How does a small helical protein hold on to a surface that mixes oily side chains with acids and exposed backbone? The oily parts need a matching shape, while any polar group that loses its water needs a new partner. That is the problem posed by this site on a Kribbella enzyme of the catechol 2,3-dioxygenase-like lactoylglutathione lyase family. Every structure and binding outcome here is computed, with nothing measured in the lab.

The target sequence: MLYVADVDASATFYRDRLGFRIGFLHGNPPFYGSVSRDGATLHLKLVHEPVFAAGVVEREGLIMAFVETPDVRELYTEYLAAEAEIVQKLTKQAWGGTDFIVRDLDGNAIAFVG

The starting binder, a 71-residue minibinder: SREQLIELLREMRRQANRMARIREKIREAIENGGSLAEIAAYLARFRIAFTQFAFYYRMLRRRLRREARDQ

In silico complex, binder last:
Amino acid sequence: MLYVADVDASATFYRDRLGFRIGFLHGNPPFYGSVSRDGATLHLKLVHEPVFAAGVVEREGLIMAFVETPDVRELYTEYLAAEAEIVQKLTKQAWGGTDFIVRDLDGNAIAFVG
Amino acid sequence: SREQLIELLREMRRQANRMARIREKIREAIENGGSLAEIAAYLARFRIAFTQFAFYYRMLRRRLRREARDQ
């Protein structure tokens, strides 16, 4: 579940910047929708005011979603070329996985893991 | 490796501790007449911590299944 100020803009961002496919948009204007990539689905929920106090996401290290991807290094290269906002560089974690973290239009942190 | 399993357990513990702390914040907000928006924000943070916990749990299970297979 991702909280967004504009479902249309968010869905377009995920489609055009991050290579997701829009699954559905509900409402006119939309207040809920989904985007999917590599078997992962993210849900977008309209909020009219920020859900979290300023700085909480960064301070608490909140990760809103984990997207497992078969080739995380190739995806990282793709997102660098697309100028996505990388807030954690591609890293081999002590638990054995490799991930990077992207921030979306609304400040949601999404981890892509391989 | 056994070290990776231990690290996954550590990540799970970190999220469990977050959930416990947030649960107390929810209880306090309810008892002190906190706004619905404040309570909803804590519930959203709780769900995020649970999602992170569940992710590390899935990774732990996957690695344990792989090691059992290699026996």
């Amino acid at each position: 579940m991702l909280y967004v100020a504009d479902v249309d803009a968010s869905a377009t961002f995920y489609r055009d910047r991050l290579g997701f496919r829009i699954g559905f948009l509900h409402g006119n204007p939309p207040f809920y929708g989904s985007v999917s990539r590599d078997g992962a689905t993210l849900h977008l929920k309209l909020v009219h005011e920020p859900v979290f106090a300023a700085g909480v996401v960064e301070r608490e290290g909140l990760i809103m979603a984990f997207v497992e991807t078969p080739d995380v290094r190739e995806l990282y290269t793709e997102y660098l070329a697309a100028e996505a906002e990388i807030v954690q560089k591609l890293t081999k974690q002590a638990w054995g996985g490799t991930d990077f973290i992207v921030r979306d239009l609304d400040g949601n942190a999404i981890a892509f893991v391989g | 490796s056994r070290e990776q399993l231990i690290e996954l357990l550590r990540e799970m513990r970190r999220q469990a501790n977050r959930m416990a702390r947030i649960r107390e914040k929810i209880r306090e907000a309810i008892e002190n007449g906190g706004s619905l928006a404040e309570i909803a924000a804590y519930l959203a943070r709780f769900r995020i911590a649970f999602t992170q916990f569940a992710f590390y749990y899935r990774m732990l299970r996957r690695r344990l299944r792989r090691e059992a297979r290699d026996q």

The binder's first helix touches the target's Trp95 and Glu60, while its second runs past Phe52, Leu62, Phe66 and Glu68. Each trial substitutes binder residues in the parent sequence, meaning the best design so far.

The first trial puts lysine in place of both Glu11 and Phe55, and aspartate in place of Arg62. In predicted binding, this is a large step backward, with no reliable pose. Glu11 only grazed the target, but Phe55 nestled against its Phe66, Trp95 and Val113, and Arg62 paired with its Glu68. Putting a charge in an oily patch and an acid beside an acid could each be costly.

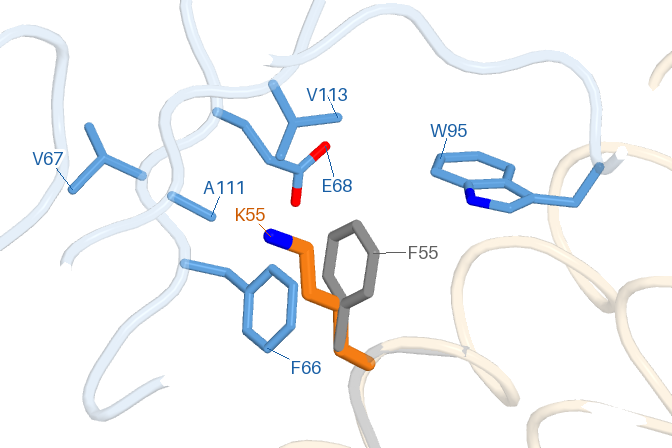
Lysine in place of Phe55, overlaid on the earlier pose near the target's Phe66, Trp95 and Val113, with the old side chain gray, the new one orange and the target blue. These views use one predicted model apiece and draw its polar contacts as dashes; the text counts only contacts that most of the models share.

With glutamate in place of Ala41 and valine in place of Ile48, the binder should come out ahead. Where alanine hardly reached the target, Glu41 lies against its Phe52 and hydrogen-bonds to its Ala53 backbone. Val48 keeps the target's Leu62 but gives up Phe52 and Met64. Either the new bond or the trimmer fit could be responsible, and both substitutions enter the parent sequence.

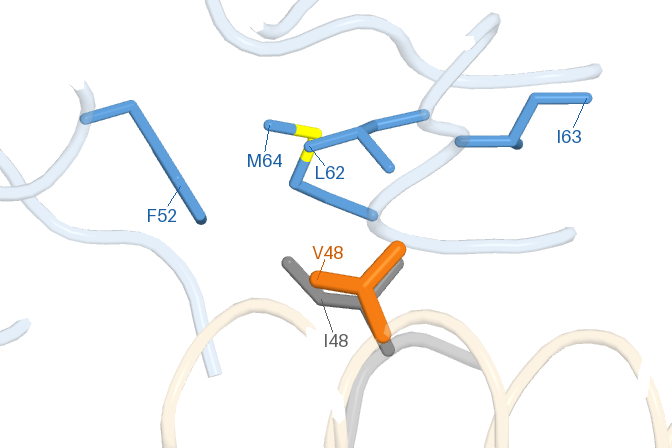
Valine in place of Ile48, beside the target's Phe52, Leu62 and Met64.

Isoleucine in place of Leu5, alanine in place of Glu7 and phenylalanine in place of Ala49 together seem to help predicted binding. Position 5 stays off the interface, and Ala7 meets the target's Ala94 and Trp95 as glutamate did, without the charge. Phe49 newly reaches the target's Leu62, and the binder's Thr51 settles against Phe66. Better nonpolar coverage is a plausible explanation. All three are carried forward.

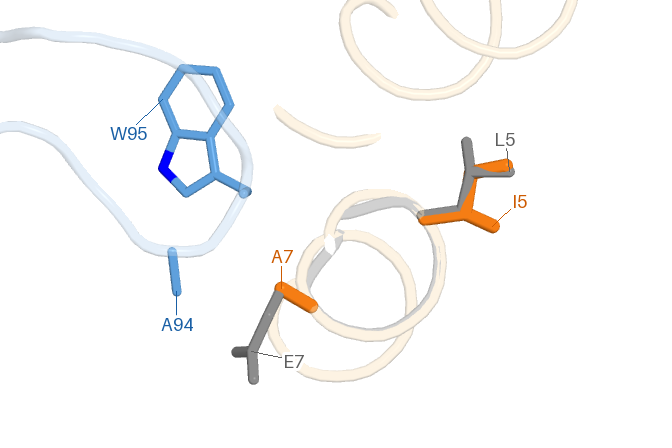
Alanine in place of Glu7 and isoleucine in place of Leu5, with the target's Ala94 and Trp95.

As for serine in place of Ala44 and lysine in place of Gln52, the binder ends up binding worse in the model. Serine keeps alanine's contact with the target's Phe52. Lysine still touches the target's Phe66 but loses glutamine's hold on Ile63, backbone hydrogen bond included. Both bring more polarity to greasy surroundings, which may be the cost.

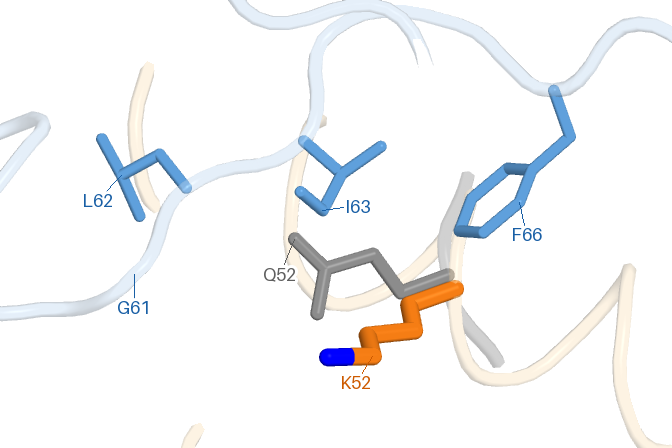
Lysine in place of Gln52, near the target's Ile63 and Phe66.

In computed binding, alanine in place of Arg23 with histidine in place of Phe50 is neither a gain nor a loss. Neither position holds the target before or after, and the parent sequence stands.

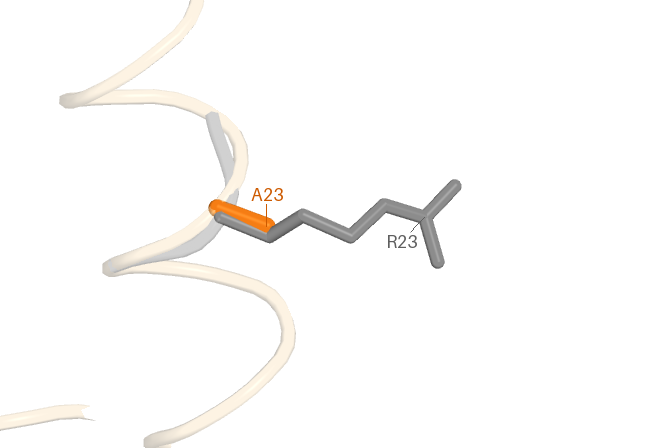
Alanine in place of Arg23, with no target residue close enough to show.

With glutamine in place of Glu24 and alanine in place of Arg69, the binder should finish level with the parent sequence. The deleted charges had no lasting partners on the target, and their replacements find none.

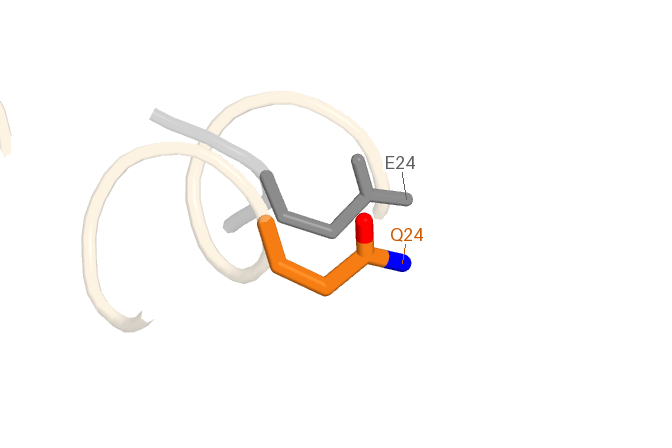
Glutamine in place of Glu24, with no target residue nearby.

Threonine in place of Ile22 and valine in place of Leu43 seem to do little to predicted binding. Both positions stay off the interface. The binder's Arg45 picks up a salt bridge to the target's Glu60, to no evident benefit.

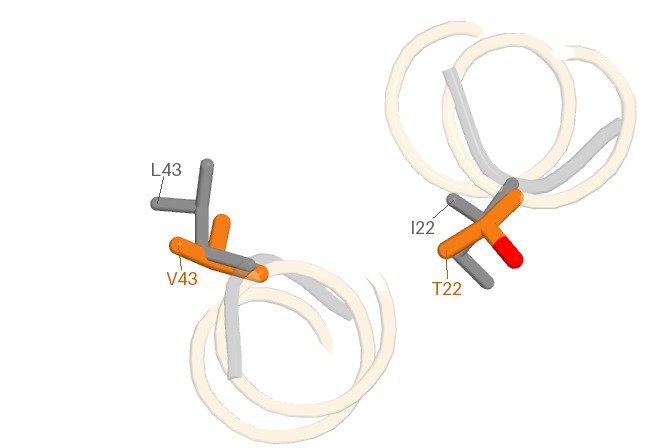
Threonine in place of Ile22 and valine in place of Leu43, with no target residue in range.

Given tyrosine in place of Arg18, phenylalanine in place of Val48 and lysine in place of Arg62, the binder is expected to bind far worse. Tyrosine drops arginine's salt bridge and backbone bond to the target's Glu60, while lysine preserves the pairing with Glu68. Valine by now touches the target's Leu62 and Met64, and the larger ring trades Leu62 for Tyr3 and Phe52. The binder's Glu41 and Thr51 also lose interactions, suggesting that the ring displaces the helix.

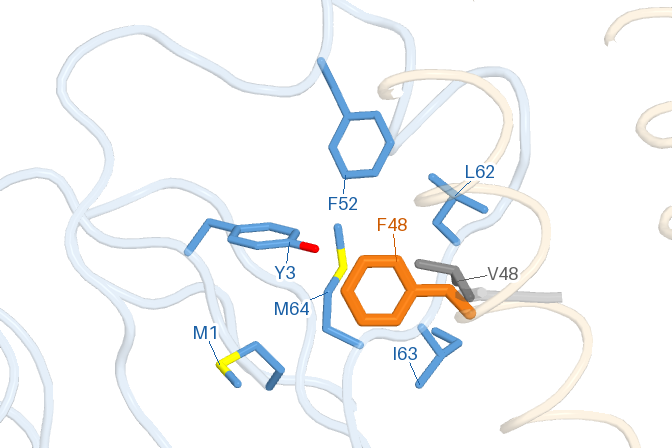
Phenylalanine in place of Val48, among the target's Tyr3, Phe52, Leu62 and Met64.

In predicted binding, valine in place of Met12 with isoleucine in place of Arg45 is a draw. Position 12 remains out of contact. Isoleucine keeps arginine's contacts with the target's Phe52 and Val56 and adds Leu62, so a positive charge appears optional here.

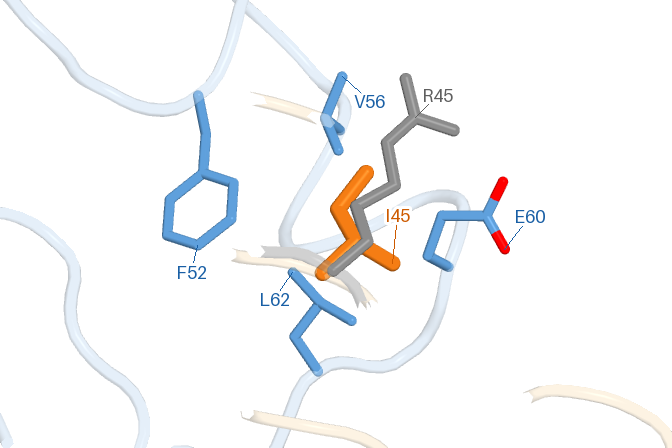
Isoleucine in place of Arg45, near the target's Phe52, Val56 and Leu62.

Arginine in place of Glu41 and methionine in place of Gln52 should come out about even with the parent sequence. The backbone bonds to the target's Ala53 and Ile63 both vanish, and arginine merely brushes Val51. Methionine, however, spreads across the target's Leu62, Ile63 and Phe66, perhaps compensating. Neither bond looks indispensable.

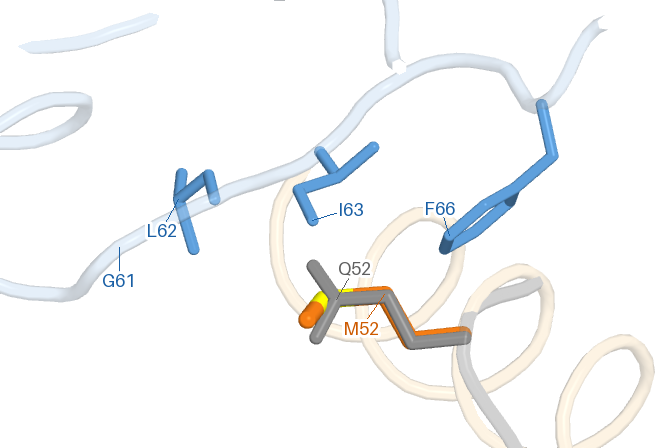
Methionine in place of Gln52, beside the target's Leu62, Ile63 and Phe66.

Methionine in place of both Arg45 and Phe55, with alanine in place of Thr51, seems to hurt predicted binding badly. Met45 retains the target's Phe52 and Val56 and adds Glu60. Ala51 lets go of the target's Phe66, and Met55 keeps Phe66 but misses Trp95 and Val113. A flexible chain probably fills that space less well than a ring.

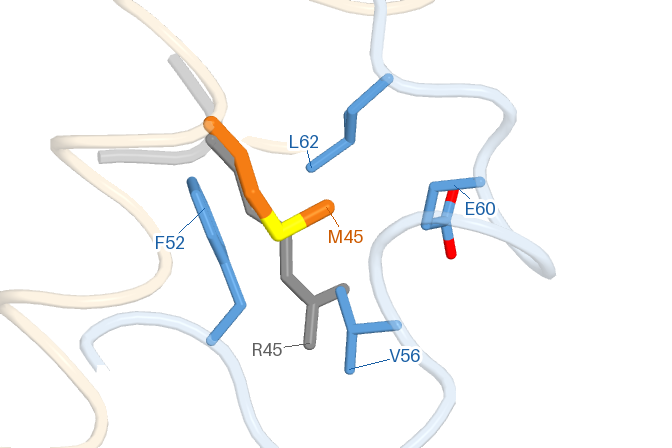
Methionine in place of Arg45, near the target's Phe52, Val56 and Glu60.

As for phenylalanine in place of Ala7 and leucine in place of Val48, modelled binding ends up much worse. Phe7 keeps alanine's partners, and Leu48 adds the target's Phe52. Yet the binder's Gln52 loses its backbone bond and its Tyr56 leaves Trp95, as though extra bulk disturbs the seating.

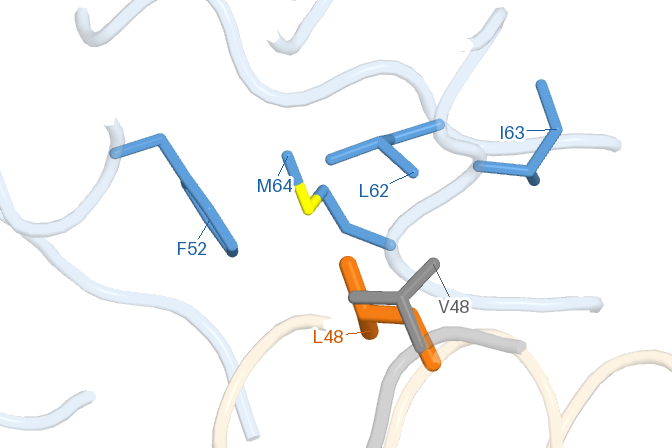
Leucine in place of Val48, beside the target's Phe52, Leu62 and Met64.

Tryptophan in place of Leu8, glutamate in place of Ala44 and methionine in place of Phe55 make a large predicted step backward. Trp8 meets the target's Trp95 as leucine did, and Glu44 gains Val51 and a hydrogen bond to Tyr3. Met55 again misses the target's Trp95 and Val113, making it a likely but unproven cause.

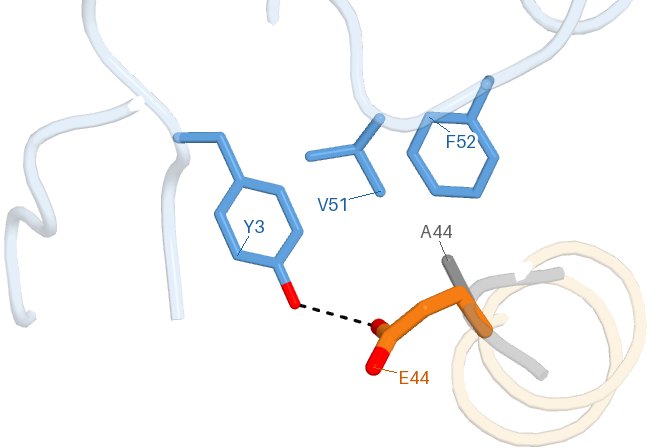
Glutamate in place of Ala44, near the target's Tyr3, Val51 and Phe52.

With phenylalanine in place of Leu8, arginine in place of Glu41 and isoleucine in place of Arg58, the binder should fall far behind. Phe8 stays on the target's Trp95, but the binder's Met59 slips off it, and Ile58 forfeits the salt bridge to Glu68. Arg41 again loses its backbone bond, but that was tolerated earlier, so suspicion falls on the other two.

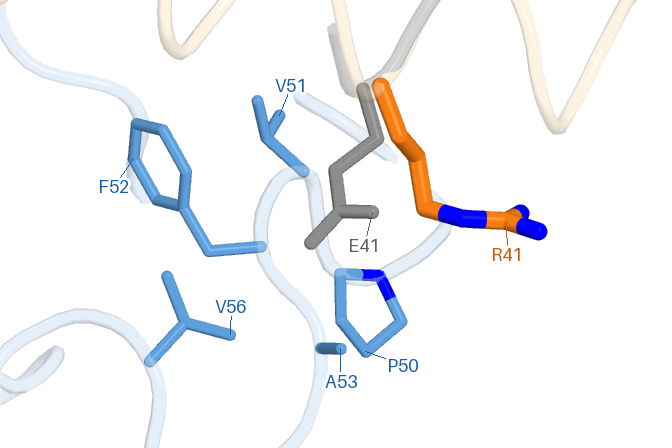
Arginine in place of Glu41, near the target's Val51, Phe52 and Ala53.

Glutamine in place of Glu41, lysine in place of Arg45 and phenylalanine in place of Gln52 seem to hurt predicted binding. Gln41 preserves glutamate's contacts, and Lys45 exchanges the target's Val56 for a salt bridge to Glu60. The new ring touches the same residues as methionine did and likewise lacks the Ile63 bond, so contacts alone leave the decline unexplained.

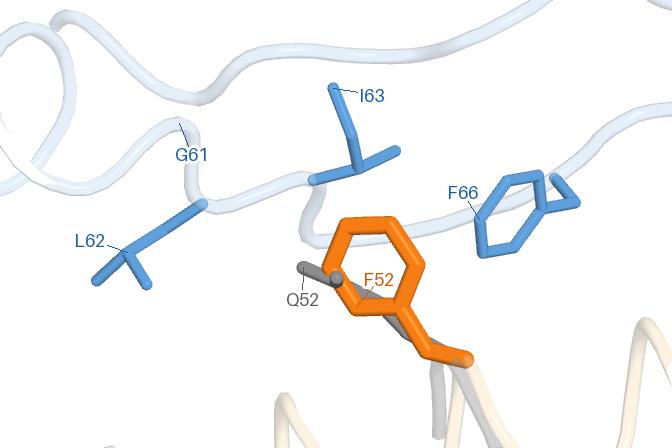
Phenylalanine in place of Gln52, beside the target's Leu62, Ile63 and Phe66.

With methionine in place of Leu8, tyrosine in place of Arg18 and lysine in place of Arg47, the binder is predicted to bind worse. Met8 stays on the target's Trp95, but tyrosine again abandons Glu60, and lysine loses the hydrogen bond to Tyr3. Arginine's reach and multiple hydrogen-bond donors may matter at either position.

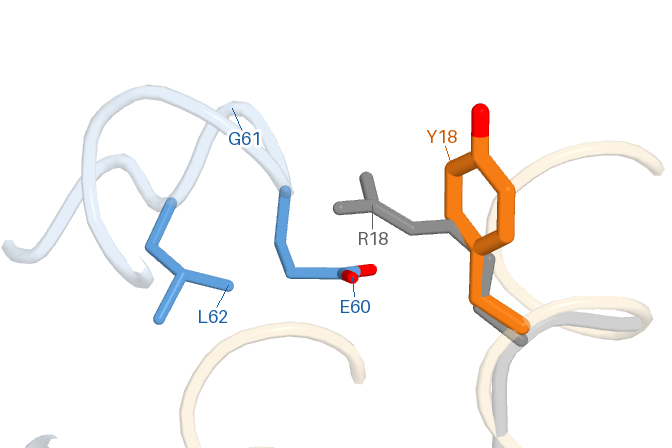
Tyrosine in place of Arg18, near the target's Glu60, Gly61 and Leu62.

The best design is the parent sequence from the third trial, carrying Ile5, Ala7, Glu41, Val48 and Phe49. It is predicted to bind far better than the starting binder, with a confidently modelled interface.

Its sequence: SREQIIALLREMRRQANRMARIREKIREAIENGGSLAEIAEYLARFRVFFTQFAFYYRMLRRRLRREARDQ

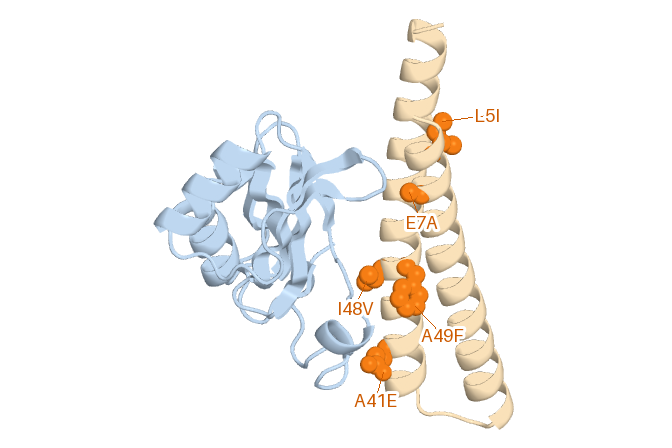
The final complex, with the target pale blue, the binder pale orange and the substituted side chains as orange spheres.

What does this target want? Substitutions always came in groups, so each preference is an inference. The predictions favor a nonpolar core on the binder: phenylalanine at 55 against the target's Phe66, Trp95 and Val113, a compact valine at 48 and phenylalanine at 49 against Leu62, and Ala7 and Leu8 beside Trp95. Around it they favor arginines at 18 for the target's Glu60, at 47 for Tyr3, and at 58 and 62 for Glu68. Glu41 and Gln52 suit the target's exposed backbone, though an arginine and methionine pair does about as well, and position 45 accepts arginine or isoleucine. They argue against extra bulk at 7, 8 and 48, against giving up the ring at 55, and against removing the positive charges facing the target's acids.